# Reworking a minibinder against the phage PhiH1 repressor protein, substitution by substitution

Target, phage PhiH1 repressor protein (possibly one domain of it): MAVEPPDELKLTETDFLILSVLRDGRNIPANIALDIDRARNYINQRMPYLLDYGLVEKIGPYEDSGLYELTERGRLAYEHRAEYHHDGVDFDELLDELVDED

Starting minibinder, 84 residues: SPLPPGYDPYLALKFYVEAGGSPEQARAFLRYLREQGFDLNDPEDQRSLRSIALDVAADFRAAGNPQAESVQRMVEALIERARQ

In silico complex, binder last:
């Protein structure tokens, strides 16, 4: 498996839309894709990034379940999304601080 | 399946749009997409590229880049070129 160094946390509009759907509860990529009008295979491409960033988690160890839920860090990422584009903000560090305050 | 290491179709499309999308660049990008397993004659892969285009356009819009308005048109032209 080729390793690409992780960039600083980099999120797309699709990523935030995924987080918004998962605020309502655990879900599967096929349903998320329909809700946000994006290709299912693109949602599946983004999920590993969201997992790696710690914003979502798989439910259980079984790949065939396909069920995801939002982490506390993911909930805070959505709540604070307006700050993602702010100059001078390290969003990854912001999330770390917010998680620690709980 | 995960994207290939060192290349991300999101970043590749962003670069393609920024470079202007000449016919030579379009041919090179189509070759790249085929090497990554995209088949732009497959409706699912067309839909995937269109989804990526929405994200690229949103990123350009957030940055104040007027090329945001060209992204979807350039993607549709790529899909049409792939049919030839």
């Amino acid at each position: 498996m080729a390793v690409e160094p992780p960039d600083e946390l980099k999120l797309t509009e699709t990523d935030f839309l995924i987080l918004s759907v998962l605020r309502d509860g655990r879900n599967i990529p096929a349903n998320i894709a329909l809700d946000i009008d994006r290709a299912r295979n693109y949602i599946n491409q983004r999920m590993p990034y969201l997992l790696d960033y710690g914003l979502v988690e798989k439910i259980g160890p079984y790949e065939d379940s396909g069920l995801y839920e939002l982490t506390e860090r993911g909930r805070l990422a959505y709540e604070h999304r307006a700050e993602y584009h702010h100059d001078g903000v390290d969003f990854d560090e912001l999330l770390d601080e917010l998680v620690d305050e709980d | 399946s995960p994207l290939p290491p060192g290349y991300d179709p999101y970043l590749a499309l962003k670069f393609y749009v920024e470079a202007g999308g000449s016919p030579e660049q379009a041919r090179a990008f189509l070759r790249y997409l085929r090497e990554q397993g995209f088949d732009l004659n497959d409706p699912e892969d067309q839909r995937s590229l269109r989804s990526i285009a929405l994200d690229v356009a949103a990123d350009f819009r957030a940055a104040g880049n007027p090329q945001a308005e060209s992204v979807q048109r350039m993607v549709e032209a790529l899909i049409e070129r792939a049919r030839q």

The target is a repressor from a virus of salt-loving archaea. The binder approaches it mainly with its helix 3, helped by the loop at its N-terminus and by helix 1. On the target, the site combines a loop with Arg38 and Ala39, the helix after it with Asn41, Tyr42 and Gln45, the stretch Thr12, Glu13 and Thr14, and His85 at the edge.

In the starting model, binder Asp55 is the busiest residue. It hydrogen-bonds to the target's Thr12, Thr14 and Tyr42 and pairs with the positive charge of Arg38, although the negative charge of Glu13 is also near. Around it on helix 3, Arg47 and Ser51 each hydrogen-bond to the target backbone, at Arg38 and Ala39 respectively, Ser48 hydrogen-bonds to Asn41, and Ile52 and Leu54 rest against Tyr42 and Arg38. Ala58 sits by Glu13 and Ala62 by His85. Outside helix 3, Leu3 meets Gln45 and Tyr10 meets Thr12.

Every structure and every outcome here is computed, not measured, so a real experiment could disagree. "The template" means the best design so far, and each step is compared with it.

## F38L

Here is the call for F38L: binding is predicted to go down. Phe38 sits in a binder loop, and the substitution trades its aromatic ring for leucine's smaller, branched side chain. Neither residue holds a steady contact with the target, so the interface offers no explanation for the drop. An effect inside the binder is possible, but the contacts can't show it. The template keeps Phe38.

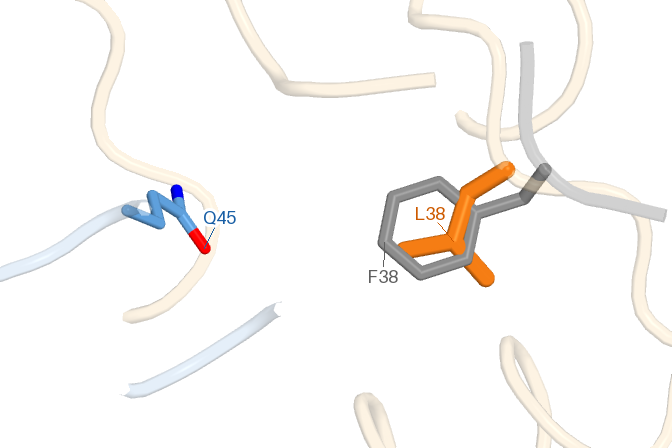
Close-up of F38L, with the old side chain in gray, the new one in orange and target residue Gln45 in blue. Dashes in these pictures mark polar contacts in a single prediction; the text counts only contacts that most of the models share.

## A62K

The binder bearing A62K is predicted to underperform the template. Ala62 lies on helix 3, where its small side chain rests against the target's His85. Lysine keeps that neighbor, hydrogen-bonds to it and adds a salt bridge with Glu13. On paper that is a richer set of contacts.

The binder also shifts on the target, however, and Arg47 loses its hydrogen bond to the backbone of Arg38. A likely reading is that fitting a long, charged side chain here costs more than its new contacts return. Ala62 stays.

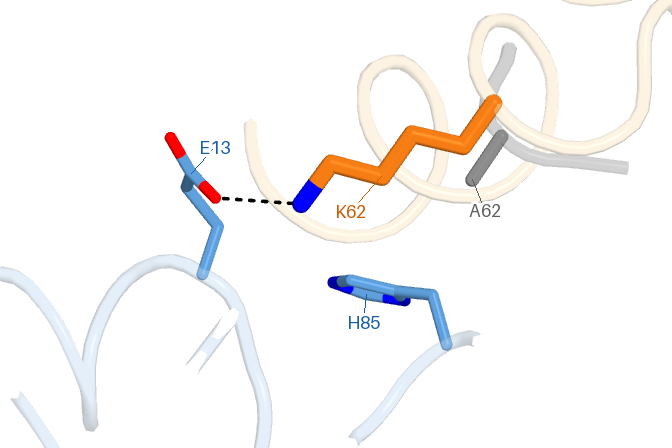
Close-up of A62K with target residues Glu13 and His85.

## R47K

Once R47K is in the sequence, affinity is predicted to be higher. Position 47 is on helix 3, facing the loop around Ala39. The arginine hydrogen-bonds to the backbone of Arg38 and lies against Ala39. The lysine gives up that hydrogen bond, forms a salt bridge with Asp37, and lies against both Arg38 and Ala39.

Both side chains are positively charged, so the gain isn't a matter of adding charge. It probably comes from lysine placing its charge where Asp37 can pair with it. Lys47 joins the template.

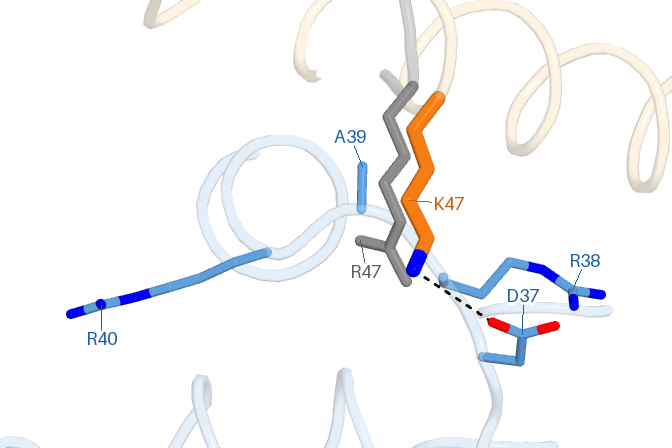
Close-up of R47K with target residues Asp37, Arg38, Ala39 and Arg40.

## S51D

Here is the call for S51D: binding is predicted to stay flat. Ser51, on helix 3, touches Arg38 and Tyr42 and hydrogen-bonds to the backbone of Ala39. Aspartate does all of the same things, which fits the lack of change.

There is some reshuffling nearby. Pro9 now meets Gln45, Asp45 hydrogen-bonds to Asn41, and Lys47 hydrogen-bonds to the backbone of Asp37, while Leu54 loses its contact with Arg38. None of this adds up to a predicted gain, so the template keeps Ser51.

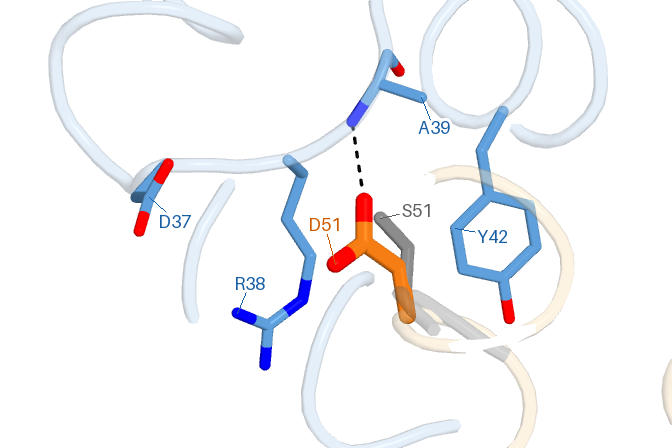
Close-up of S51D with target residues Asp37, Arg38, Ala39 and Tyr42.

## K47S

The binder bearing K47S is predicted to underperform the template. This substitution returns to position 47 and replaces the new lysine with a short, uncharged side chain. The salt bridge with Asp37 disappears, as does the contact with Arg38, and only a faint touch on Ala39 remains.

The likely cause is simple: serine has neither the charge to pair with Asp37 nor the length to cover this loop. Lys47 stays.

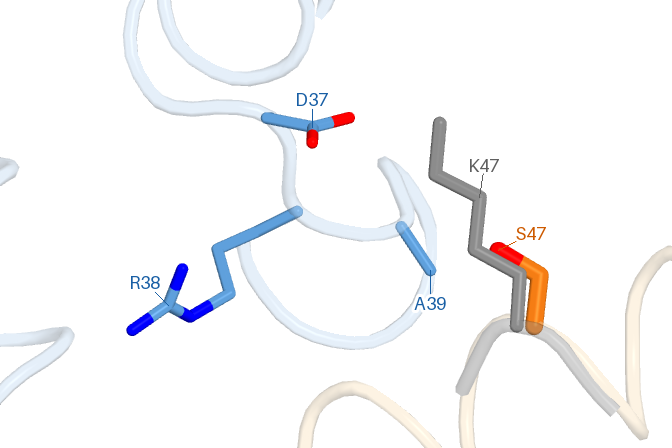
Close-up of K47S with target residues Asp37, Arg38 and Ala39.

## S48F

Once S48F is in the sequence, affinity is predicted to be unchanged. In the current template, Ser48 on helix 3 makes only light contact with Ala39, Asn41 and Tyr42. Phenylalanine is much larger and settles against Asn41, Tyr42 and Gln45.

More contact might be expected to help, yet the prediction doesn't move. One plausible reason is that Asn41 and Gln45 are polar and give a greasy ring little in return. Ser48 stays in the template.

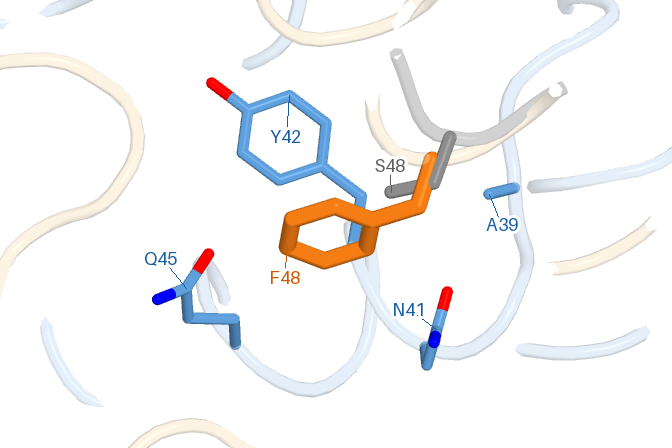
Close-up of S48F with target residues Ala39, Asn41, Tyr42 and Gln45.

## D55S

Here is the call for D55S: binding is predicted to go far down. Asp55 is the hub of helix 3, with hydrogen bonds to Thr12, Thr14 and Tyr42 and another to the backbone of Thr14. Serine is still polar, but it is smaller and carries no charge.

The model finds no placement of this variant that it trusts, so there are no new contacts to read. The inference is that a merely polar side chain can't replace the aspartate's network. Asp55 stays.

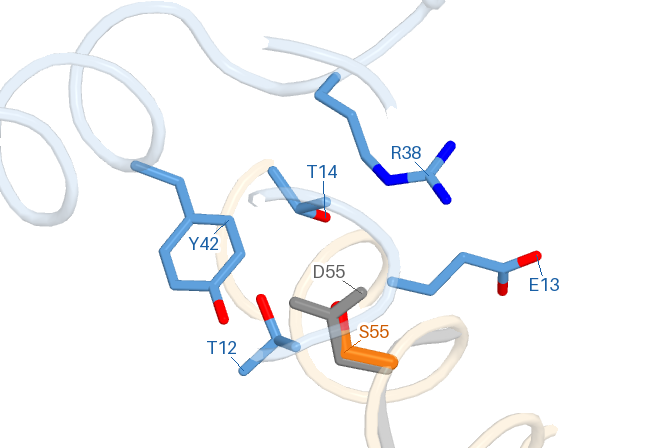
Close-up of D55S, laid onto the earlier design's pose, with target residues Thr12, Glu13, Thr14, Arg38 and Tyr42.

## D55E

The binder bearing D55E is predicted to underperform the template by a wide margin. This is the most conservative swap available at position 55, because glutamate keeps the negative charge and the same acidic group on a slightly longer side chain.

Again the modelled complex is too uncertain to give reliable contacts. Since the charge is kept, charge alone can't be what the site needs. Side-chain length probably matters too. The template still carries Asp55.

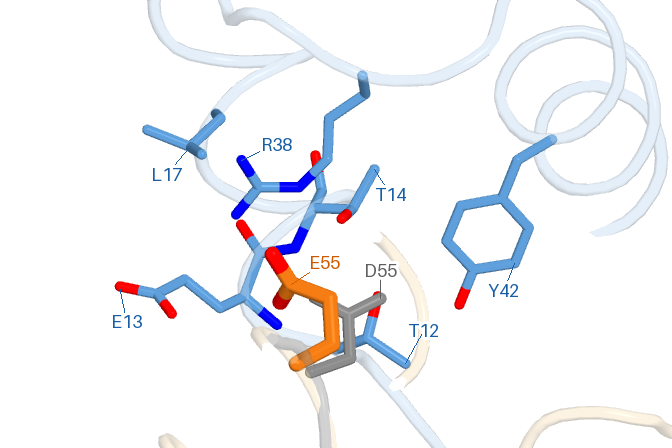
Close-up of D55E, laid onto the earlier design's pose, with target residues Thr12, Glu13, Thr14, Leu17, Arg38 and Tyr42.

## D55Y

Once D55Y is in the sequence, affinity is predicted to be far lower. Tyrosine can still hydrogen-bond, but it brings a bulky aromatic ring and no negative charge to a place where aspartate fits closely among Thr12, Thr14 and Tyr42.

No trustworthy pose comes out of the model here either. Size is the likely problem, perhaps together with the lost charge. Asp55 remains.

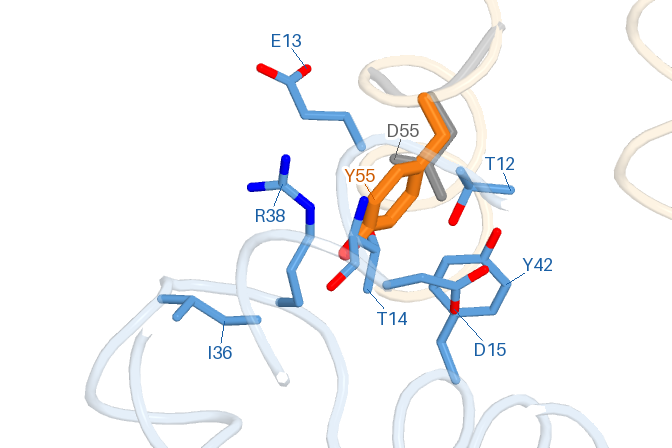
Close-up of D55Y, laid onto the earlier design's pose, with target residues Thr12, Glu13, Thr14, Asp15, Ile36, Arg38 and Tyr42.

## L3F/Y10F/D55T

Here is the call for L3F/Y10F/D55T: binding is predicted to go far down. In the template, Leu3 in the N-terminal loop meets Gln45, Tyr10 on helix 1 meets Thr12, and Asp55 holds its hydrogen-bond network. The substitutions put larger or more hydrophobic rings at the first two positions and an uncharged threonine at the third.

The model can't place this variant with confidence. Losing Asp55 is a reasonable suspect, given how the single substitutions there fare, but this step doesn't separate the three changes. None is carried forward.

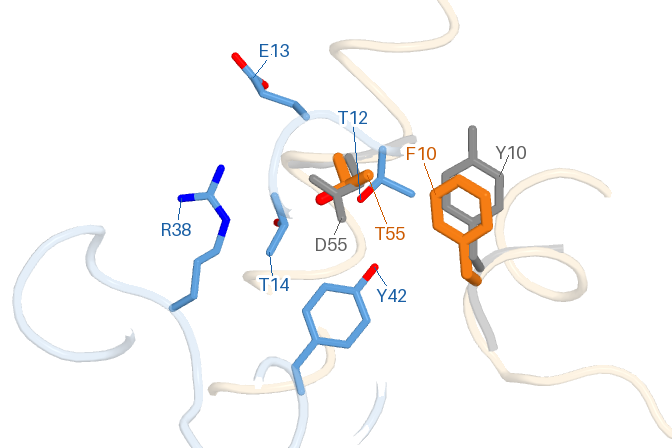
Close-up of D55T and Y10F, laid onto the earlier design's pose, with target residues Thr12, Glu13, Thr14, Arg38 and Tyr42.

## S51W

The binder bearing S51W is predicted to underperform the template by a wide margin. Ser51 sits close to Arg38, Ala39 and Tyr42, and tryptophan is the largest side chain there is.

The prediction gives no dependable position for it. Aspartate at this same position leaves binding flat, so the spot tolerates a modest change. The bulk of tryptophan is the likely obstacle. Ser51 stays for now.

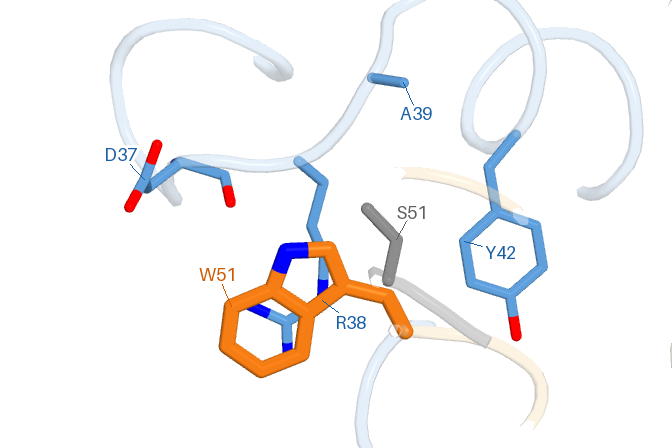
Close-up of S51W with target residues Asp37, Arg38, Ala39 and Tyr42.

## K47W/D55S/A58N

Once K47W/D55S/A58N is in the sequence, affinity is predicted to be far lower. The substitutions remove the lysine that pairs with Asp37, remove the aspartate at the hub, and turn Ala58, which rests on Glu13, into a larger polar residue.

The complex can't be modelled with confidence. D55S alone already brings a large predicted loss, so it may account for much of this one, but the shares of K47W and A58N remain unknown. The template is unchanged.

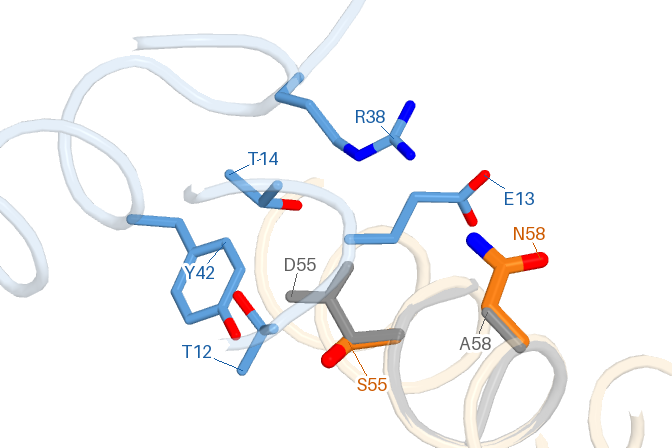
Close-up of D55S and A58N, laid onto the earlier design's pose, with target residues Thr12, Glu13, Thr14, Arg38 and Tyr42.

## E44G

Here is the call for E44G: binding is predicted to go down. Glu44, on helix 3, only grazes Ala39, Arg40 and Asn41. Glycine has no side chain to speak of and keeps just the faint touch on Ala39, while the whole binder shifts on the target.

So little contact is lost directly that it hardly explains the result. Glycine makes helices more flexible, and that may be part of the reason. Glu44 stays.

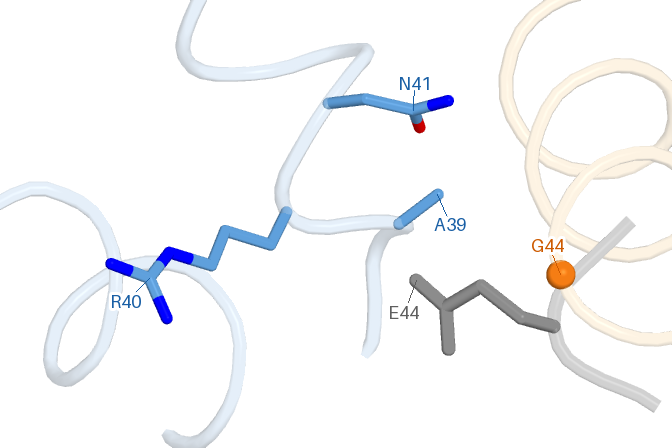
Close-up of E44G with target residues Ala39, Arg40 and Asn41.

## Y10F/S51D/A63R

The binder bearing Y10F/S51D/A63R is predicted to outperform the template. Phe10 still rests against Thr12, as Tyr10 does. Asp51 repeats the contacts of Ser51. Arg63, replacing an alanine that has no steady contact, only grazes His85.

The larger changes are elsewhere. The binder shifts, Asp8 forms a salt bridge with Arg46 and meets Tyr49, and Asp45 hydrogen-bonds to Asn41, while Leu54 loses Arg38. The new charge pair at Asp8 may explain the gain. S51D alone is flat on the earlier template, and nothing isolates the other two, so the credit stays shared. All three substitutions enter the template.

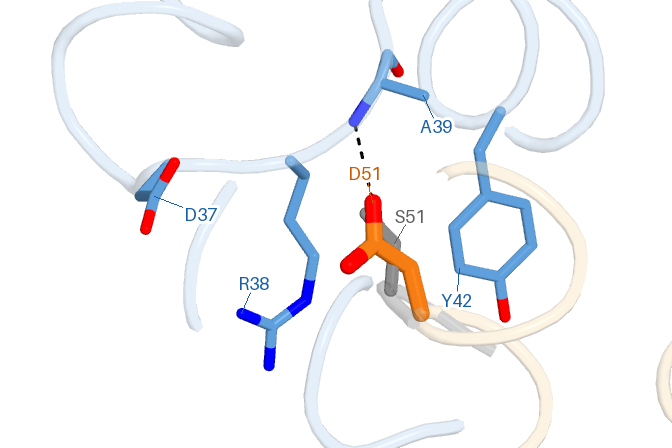
Close-up of S51D with target residues Asp37, Arg38, Ala39 and Tyr42.

## F10V

Once F10V is in the sequence, affinity is predicted to be higher. Phe10 on helix 1 touches only Thr12. Valine is smaller, yet it contacts Leu9, Thr12 and Tyr42. Nearby, Glu44 now rests against Ala39 and Asp59 against Leu9.

The likely reading is that a compact hydrophobic side chain lets the surfaces come together better than a large ring does. Val10 joins the template.

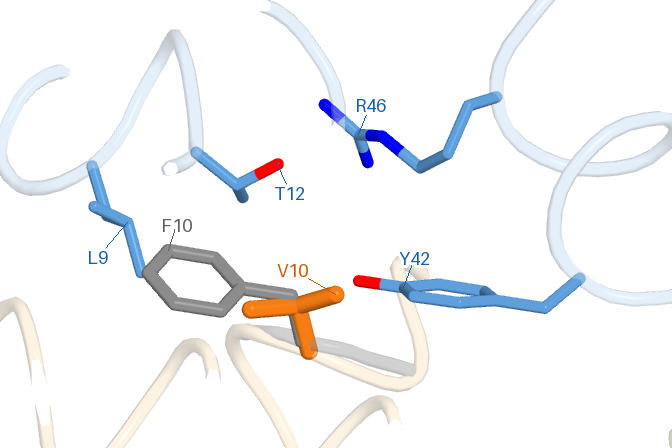
Close-up of F10V with target residues Leu9, Thr12, Tyr42 and Arg46.

## D59N

Here is the call for D59N: binding is predicted to stay flat. Asp59, on helix 3, rests against Leu9. Asparagine does too, and adds a hydrogen bond to the backbone of Glu8. Lys14 also reaches Leu9, and Arg63 reaches Glu8.

Against that, the backbone of Tyr7 loses its hydrogen bond to Tyr49. Gains and losses may simply cancel. The template keeps Asp59.

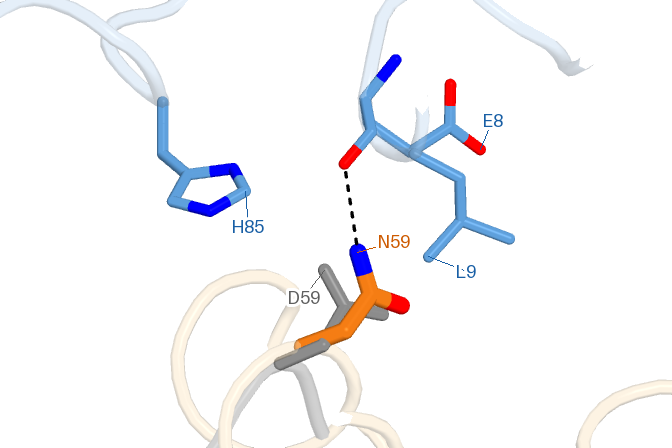
Close-up of D59N with target residues Glu8, Leu9 and His85.

## The final design

The best design overall is the template after F10V. It differs from the start by Y10V/R47K/S51D/A63R, and its predicted binding is far better than that of the starting design.

Final minibinder: SPLPPGYDPVLALKFYVEAGGSPEQARAFLRYLREQGFDLNDPEDQKSLRDIALDVAADFRARGNPQAESVQRMVEALIERARQ

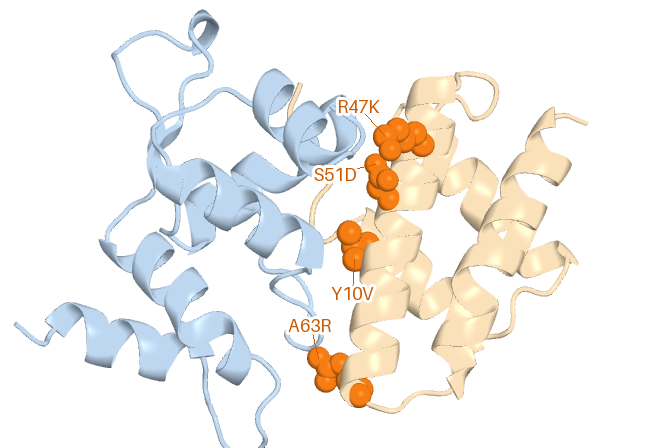
The whole final complex, with the target in pale blue, the binder in pale orange, and the side chains that differ from the start as orange spheres.

## What this target wants from a binder

The predictions favor a helix 3 that is polar and precisely sized at its center. Position 55 should be aspartate, which serves Thr12, Thr14 and Tyr42. Serine, glutamate and tyrosine each bring a large predicted loss, so neither polarity nor negative charge is enough by itself.

Position 47 favors lysine, which pairs with Asp37. Arginine ranks below it, and serine falls short of it too. Position 51 accepts serine or aspartate beside Arg38 and Tyr42, but not tryptophan. Position 48 is tolerant, since serine and phenylalanine come out alike, and so is position 59 with aspartate or asparagine.

On helix 1, position 10 favors a compact hydrophobic residue: valine beats phenylalanine against Leu9, Thr12 and Tyr42. In the final model Asp8 also pairs with Arg46, and Arg63 hydrogen-bonds to the backbone of Glu8, although the value of arginine at 63 is never tested alone.

What to avoid is bulk in the middle of helix 3, a lysine at position 62 even though it finds partners, and glycine at position 44. Keeping Phe38 is also favored, for reasons the contacts don't reveal. The broader lesson is that extra contacts don't guarantee better predicted binding: A62K and S48F both add them, and neither improves on its template.